# Reshaping a Minibinder Against a Putative Replication Factor A Protein 3

The target is a putative replication factor A protein 3 from *Hamiltosporidium magnivora*; the sequence shown may be one domain of it. The binder is a 71-residue minibinder.

Target sequence: MFINKDSLKNHINETVQIIGKVSRIEPPLIFLNTPEGDIKVTFVNLHKYTKSYICVTGKVQQDLTIQEIHVDHMGDNFDVEVYERIDK

Starting binder sequence: MRVEEKIRPGKRMFIFYLPKKDNPNEESPVAPDLAGLSKNEVIAILKKMKAKTREEQIEALKKLKKIVLSQ

Structure prediction before any mutation:
């Protein structure tokens, strides 16, 4: 299920999908920028993350960070305008 | 509009490629939340819409989303 930052507290211990732009990398954390703010992701493997859009599939932790299970790179051309228009 | 299906742990993900706003000869990906639809359902619905322009394709994706939300 794709969720936003405001819904994280409702999905603790659940596997979710979040799309955001990598804004900052502070190992072992990646910060994903979303319209609701930044979401912290504990990555498993640093795959030369760039400041681009990614989709993280991961488990929501009690502290509202996401433990990475899988990452899909959406690229620099990700259509954020359309994504926001549809997801509202 | 081109669509890819990706299987993830316990989840299905769809990536749609639309013509770019500023350069219609290039494509930009989007991944709307369509949990609850199968690939066959997505393709069948898109075929009926016959969307060719970027705006028509956005409306087609919105209709897909409405179907998901009505479930």
């Amino acid at each position: 299920m794709f969720i936003n930052k405001d819904s994280l507290k409702n999905h603790i211990n659940e596997t979710v999908q979040i799309i955001g732009k990598v804004s900052r990398i502070e190992p072992p954390l990646i910060f994903l920028n979303t319209p609701e703010g930044d979401i912290k992701v504990t990555f498993v493997n640093l795959h030369k993350y760039t400041k681009s859009y990614i989709c993280v599939t991961g488990k929501v932790q009690q502290d509202l960070t996401i433990q990475e299970i899988h990452v899909d790179h959406m690229g620099d051309n990700f259509d954020v305008e359309v994504y926001e228009r549809i997801d509202k | 509009m081109r669509v890819e299906e990706k299987i993830r742990p316990g989840k299905r993900m769809f990536i749609f490629y639309l013509p770019k706003k500023d350069n219609p000869n290039e494509e930009s990906p989007v991944a709307p939340d369509l949990a609850g639809l199968s690939k066959n359902e997505v393709i069948a619905i898109l075929k009926k819409m016959k969307a060719k322009t970027r705006e028509e394709q956005i409306e087609a994706l919105k209709k897909l989303k409405k179907i998901v939300l009505s479930q």

Structures and binding outcomes alike are computed here; none was measured in a laboratory.

## The site and the starting interface

The target offers three kinds of surface. Its strands present T15, Q17, H70 and D72, a polar patch with an acid at one edge. Nearby lie the hydrophobic residues F2, I19, C55 and M74. Its C-terminal helix carries V82, Y83 and I86 among the charged residues R85 and D87, with D79 and E81 just before it.

In the starting model, binder R8 and K11 on the first two strands faced the polar patch, with R8 salt-bridged to target D72. Binder M13, I15 and L18 lay along strand 2, and S28 to D33 formed an edge beside target F2, N77 to D79 and the helix. From binder helix 2, R54, E55 and K65 paired with target charges, while I58 and L61 supplied hydrophobic contact.

Each variant below was built on the template, meaning the best design so far.

## A31→V/D33→N

A31→V/D33→N and predicted binding to the target: no change. Both positions are on binder strand 3. A31 had made only light contact, whereas V31 packed against target F2 and I19. D33 had hydrogen-bonded to the backbone of F2; N33 kept the packing but lost that bond. The larger valine may have offset the lost bond, though the pair cannot be separated. The template stayed as it was.

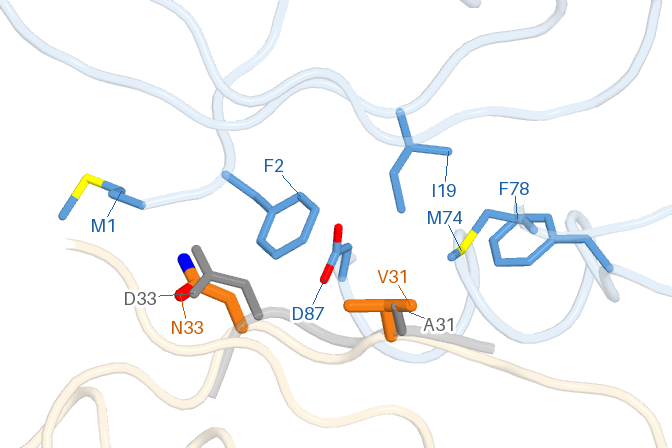
A31→V and D33→N near target residues F2, I19 and M74, with the old side chains in gray, the new ones in orange and the target's residues in blue. Throughout, dashed lines are the polar contacts of just the one model drawn; the discussion ignores those that don't recur across predictions.

## R8→Q/K11→S

The predicted effect of R8→Q/K11→S on binding, judged against the template, was neutral. R8 had bonded to target H70 and formed a salt bridge with D72. Q8 gave up the charge but hydrogen-bonded to both residues. K11 had reached the backbone of T15 and packed on T15 and Q17; the shorter S11 bonded to Q17 and H70 instead. Polar side chains probably suit this polar patch even without a positive charge. The template was kept.

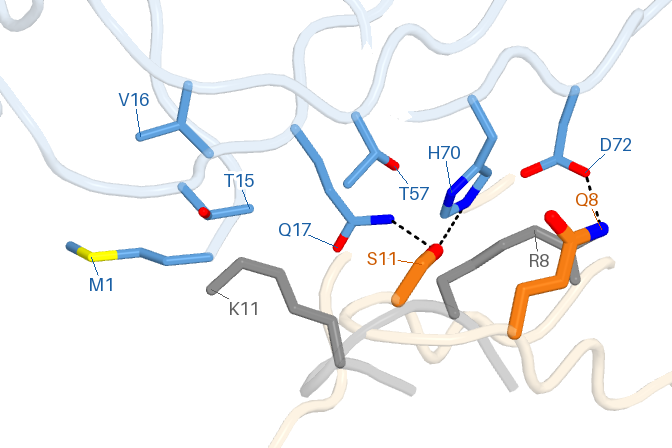
R8→Q and K11→S beside target residues T15, Q17, T57, H70 and D72.

## R8→L/K11→Y

Where R8→L/K11→Y was made, this binder's predicted affinity slipped. The same two positions now carried a purely hydrophobic leucine and a bulky aromatic tyrosine. The model gave no reliable placement for the variant, so its new contacts cannot be read. What was at stake is clearer: L8 can form neither the salt bridge to target D72 nor the hydrogen bond to H70, a likely part of the cost. The template did not change.

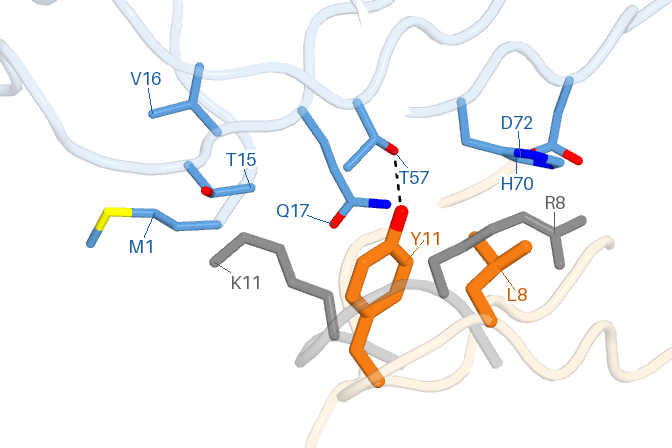
R8→L and K11→Y at the polar patch formed by target residues T15, Q17, H70 and D72.

## L61→Y

The L61→Y variant of this binder was predicted to be a far weaker binder than the template. L61 sits on binder helix 2, where it packed against target I86. Because this substitution was made alone, the predicted loss belongs to it. The modelled pose was too uncertain to show where Y61 went; a plausible reason is that the larger, partly polar ring fits poorly in a space that leucine filled. L61 was retained.

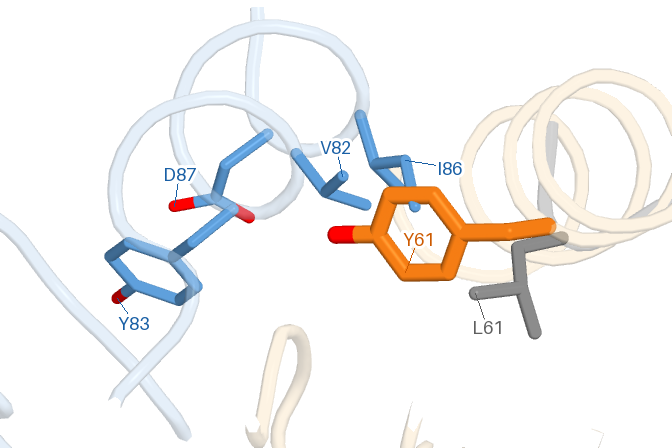
L61→Y, laid onto the earlier design's pose, near target residues V82, Y83 and I86.

## R54→K

R54→K and predicted binding to the target: downward. R54, also on binder helix 2, formed salt bridges with target D79 and E81. This single substitution kept the positive charge, yet the variant's interface could not be modelled with confidence. Charge alone therefore seems not to be enough here; arginine's broader charged group may be better suited to a pair of acids than lysine's single amine. The template kept its arginine.

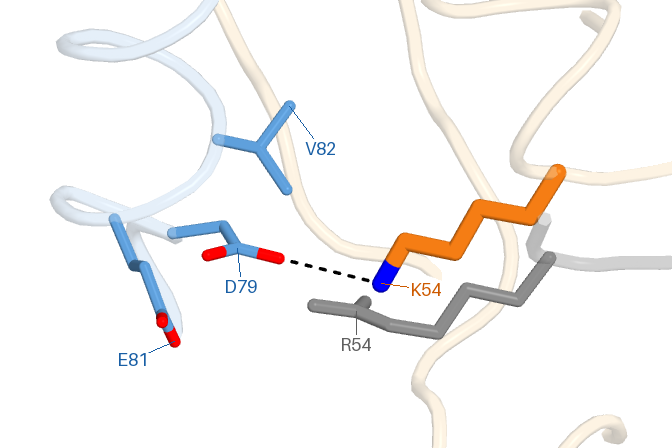
R54→K facing target residues D79 and E81.

## L34→M/K62→I

The predicted effect of L34→M/K62→I on binding, judged against the template, was an improvement. L34, on strand 3, had no steady target contact, and M34 only brushed I86. K62, on helix 2, had sat close to target R85, positive against positive; I62 lightly touched R85 and I86. Relief of that repulsion is a reasonable explanation, but the two substitutions were not tested apart. Both were carried into the new template, in which R54 held D79 but no longer E81.

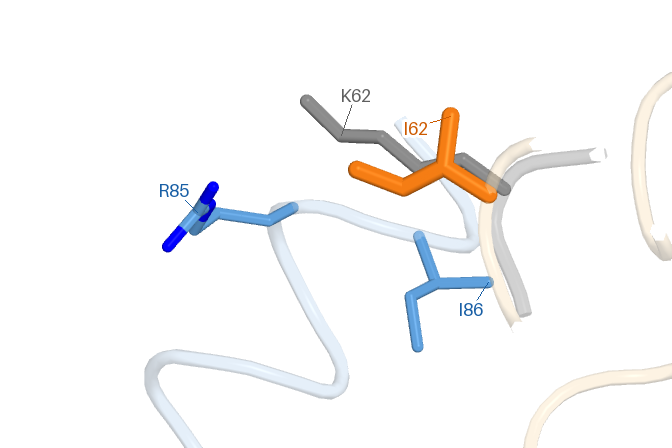
K62→I beside target residues R85 and I86.

## R54→H/K65→I

Where R54→H/K65→I was made, this binder's predicted affinity fell far. R54 had been paired with target D79. K65, further along helix 2, had packed on I86 and formed a salt bridge with D87. Neither replacement could be placed confidently. Isoleucine cannot pair with an acid, and histidine is a weaker, often uncharged substitute for arginine, so lost charge pairing is the likely theme. How much each position contributed is unknown. The template stood.

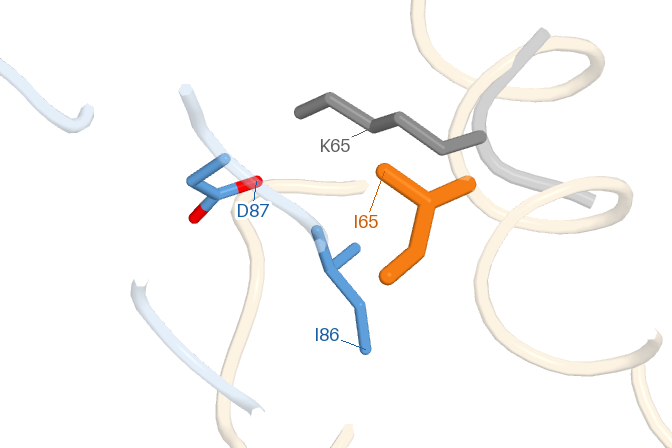
K65→I, laid onto the earlier design's pose, near target residues I86 and D87.

## V30→T/I62→K

The V30→T/I62→K variant of this binder was predicted to be no different from the template in binding. V30, on strand 3, had packed on target V82; T30 kept that contact and added hydrogen bonds to the backbone of D79 and Y83. The other substitution restored the lysine at 62, again close to R85 though now packed on I86. The new bonds from T30 may have balanced the returning repulsion, or neither change may matter much. The template kept V30 and I62.

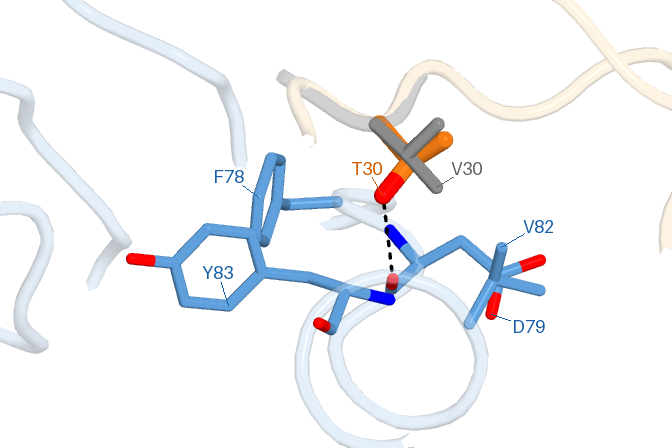
V30→T near target residues D79, V82 and Y83.

## I15→L/V30→F

I15→L/V30→F and predicted binding to the target: sharply downward. I15, on strand 2, had packed on target M74, and V30 on V82. Both replacements are hydrophobic, so loss of greasy character is not the issue. The model settled on no dependable pose; the bulk of phenylalanine at 30, where the smaller threonine had been tolerated, is a likely source of trouble, though I15→L may share the blame. Neither substitution was adopted.

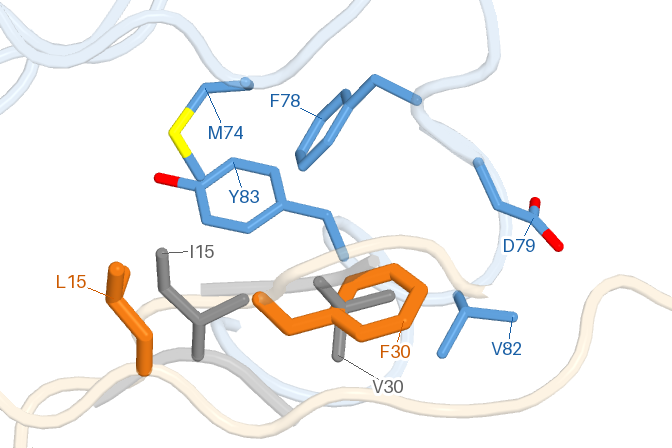
I15→L and V30→F near target residues M74, D79, V82 and Y83.

## K20→S/P32→L

The predicted effect of K20→S/P32→L on binding, judged against the template, was an improvement. K20 had lightly touched target N77 from a loop, and S20 had no steady contact. P32, on strand 3, had packed on I86, and L32 did so too. Leucine's longer, more flexible side chain may fill this hydrophobic surface better than proline. Contacts also shifted elsewhere, with binder K21 gaining a salt bridge to E81, so credit stays shared. Both substitutions joined the template.

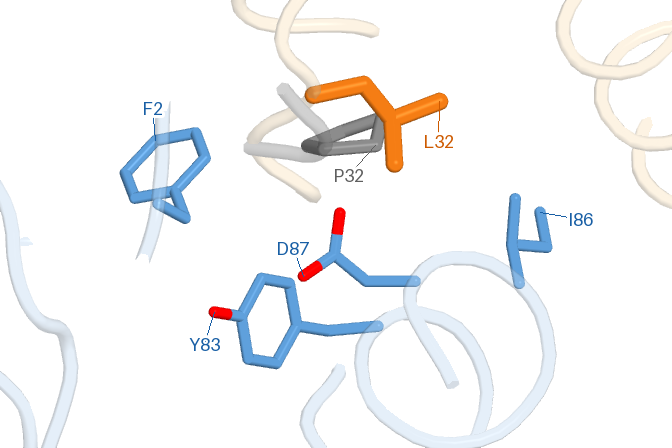
P32→L near target residues F2, Y83 and I86.

## L18→N/E26→F

Where L18→N/E26→F was made, this binder's predicted affinity dropped steeply. L18, on strand 2, had packed on target V82, while E26, in a loop, had only grazed N77. The substitutions put a polar side chain where a hydrophobic one had been, and an aromatic where a charged one had been. No trustworthy pose emerged. Asparagine is a poor partner for valine, which may explain part of the loss, but F26 was not tested separately. The template was unchanged.

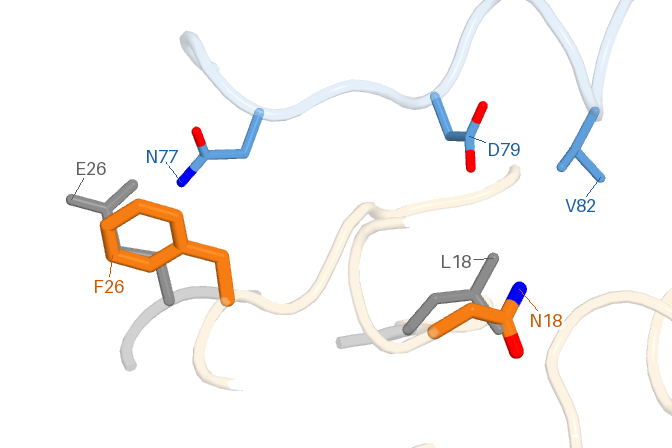
L18→N and E26→F near target residues N77, D79 and V82.

## R8→K/M13→Y

The R8→K/M13→Y variant of this binder was predicted to be no different from the template in binding. K8 kept the salt bridge to target D72 but lost the hydrogen bond to H70. M13, on strand 2, had packed on F2, C55 and D72; Y13 kept F2 and hydrogen-bonded to D72. The main charge pairing and the contact with F2 both survived, which fits an even result. The template kept R8 and M13.

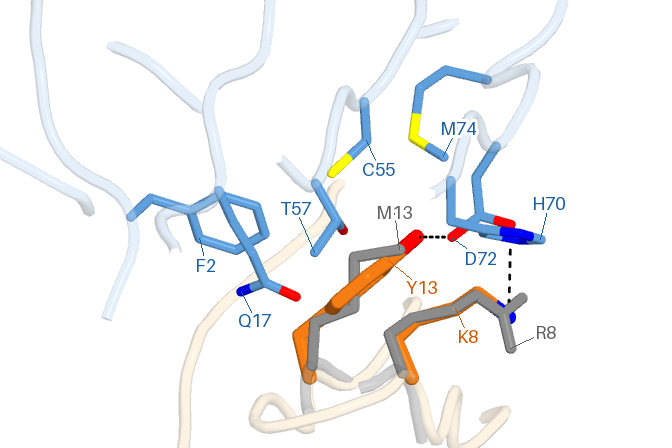
R8→K and M13→Y near target residues F2, C55, H70 and D72.

## D33→I

D33→I and predicted binding to the target: upward. D33 had packed on target M1 and F2 and hydrogen-bonded to the backbone of M1. I33 lost that bond and only lightly touched F2, so the direct contacts became thinner. Still, a hydrophobic side chain probably suits the neighborhood of M1 and F2 better than a charged one; the earlier N33, still polar, had brought no such gain. Elsewhere, binder K6 gained a salt bridge with D72. This single substitution entered the template.

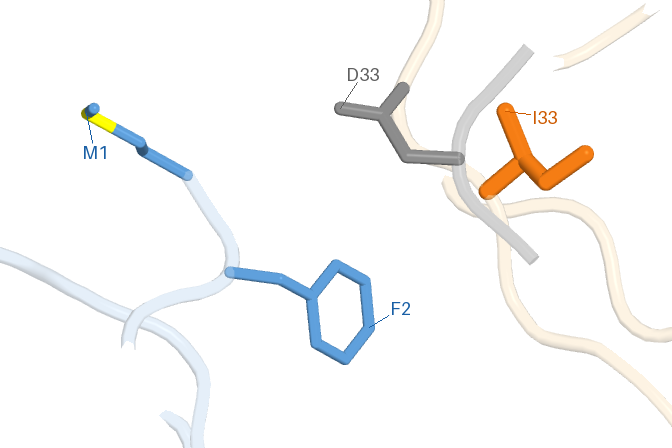
D33→I beside target residues M1 and F2.

## E26→D/E55→Q

The predicted effect of E26→D/E55→Q on binding, judged against the template, was a reduction. D26 grazed target N77 much as E26 had. E55, on helix 2, had formed a salt bridge with R85, whereas the uncharged Q55 barely reached it. Losing that charge pair is the simplest explanation, though K6 also lost its salt bridge with D72. The template kept both glutamates.

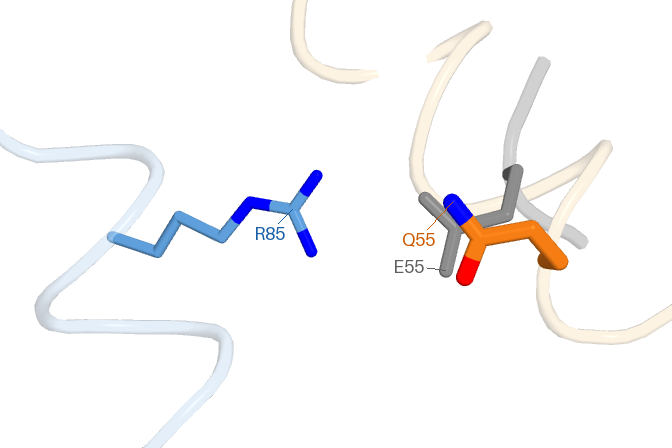
E55→Q beside target residue R85.

## M13→I/P29→L

Where M13→I/P29→L was made, this binder's predicted affinity fell heavily. I13 still packed on target F2 but lost D72. P29, on strand 3, had packed on F78 and shared backbone hydrogen bonds with D79; L29 kept both and added contacts with M74 and N77. On paper that looks like a fuller interface at position 29, so the local contacts do not explain so large a drop. The template was retained.

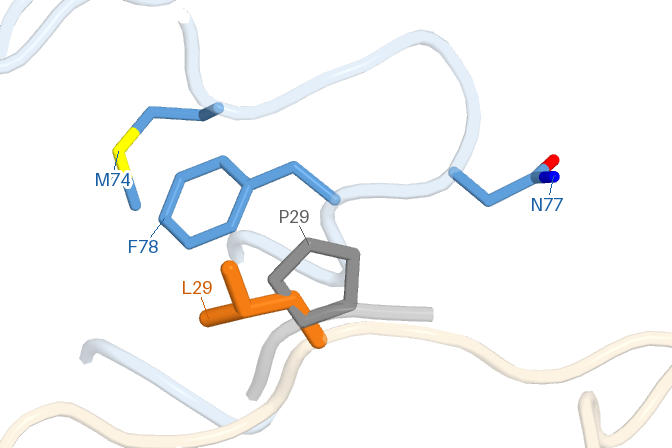
P29→L near target residues M74, N77 and F78.

## P9→G/E26→D

The P9→G/E26→D variant of this binder was predicted to be a stronger binder than the template. P9, in a loop, had packed on target T57, while G9 only skimmed T15, Q17 and T57. D26 again touched N77 lightly. The contacts do not account for the gain. The result does show that D26 can sit in an improved design, which points toward E55→Q as the costlier half of the earlier pair. Both substitutions were carried forward.

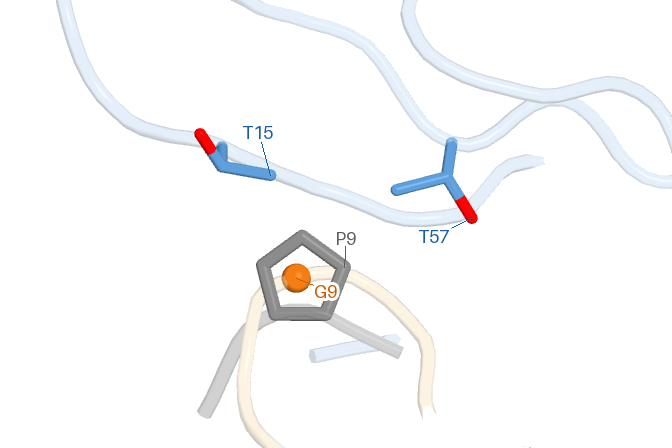
P9→G near target residues T15 and T57.

## R8→Q/P29→T

R8→Q/P29→T and predicted binding to the target: sharply downward. R8 had paired with D72 and bonded to H70; Q8 packed on D72 and bonded to Q17 through its backbone. T29 kept the backbone bonding to D79 but lost the packing on F78. Glutamine at 8 had been tolerated earlier beside K11→S, so P29→T is the likelier source of the loss, although the template had changed in between. The template kept R8 and P29.

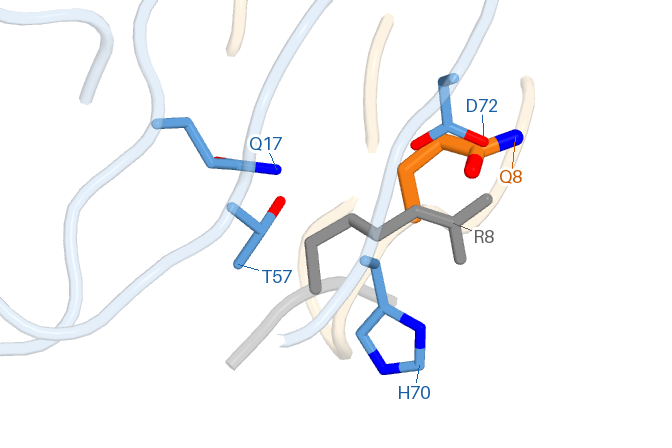
R8→Q near target residues Q17, T57, H70 and D72.

## The final design

The best design was therefore the one carrying P9→G, K20→S, E26→D, P32→L, D33→I, L34→M and K62→I. It was predicted to bind far better than the starting binder.

Final binder sequence: MRVEEKIRGGKRMFIFYLPSKDNPNDESPVALIMAGLSKNEVIAILKKMKAKTREEQIEALIKLKKIVLSQ

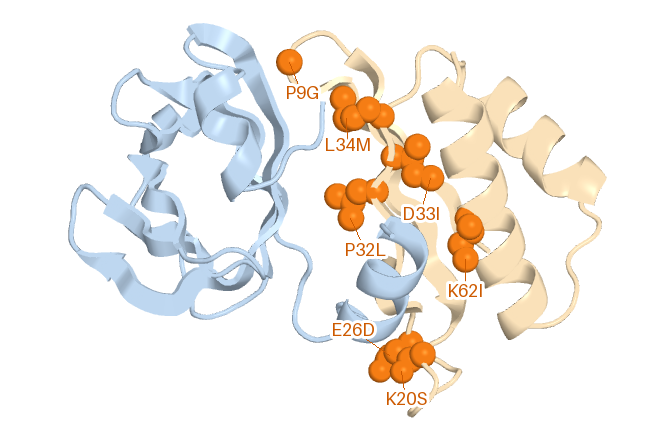
The whole final complex, with the target in pale blue, the binder in pale orange and the side chains that differ from the start as orange spheres.

In its model, L32 packed on target F2, I19, C55, M74 and Y83, and M34 on F2 and Q17, a broader hydrophobic contact than either position had made at first.

## What this target wants from a binder

The predictions favor a hydrophobic center framed by well-placed charges. On binder helix 2, leucine at 61 is the clearest hydrophobic requirement, since tyrosine alone was costly. Arginine at 54 is the clearest charged one: even lysine was predicted to weaken binding. Glutamate at 55, facing target R85, and lysine at 65, facing D87, also look worth keeping, though both were tested only in pairs. Position 62 sits near R85, where isoleucine accompanied a gain, but lysine later returned without a net loss beside V30→T.

On strand 3, the predictions favor isoleucine over aspartate at 33 and, with less certainty, leucine at 32. Proline at 29 is best left alone, as both variants that replaced it fared far worse, each alongside another substitution. Position 30 accepted threonine, but phenylalanine came with a steep loss.

Facing target H70 and D72, position 8 favors a polar or positively charged side chain; lysine and glutamine each held even in one pairing, while leucine appeared in a weaker one. What to avoid, then, is oversized aromatics in filled hydrophobic spaces, polar groups facing V82, and the removal of charges that already have a partner.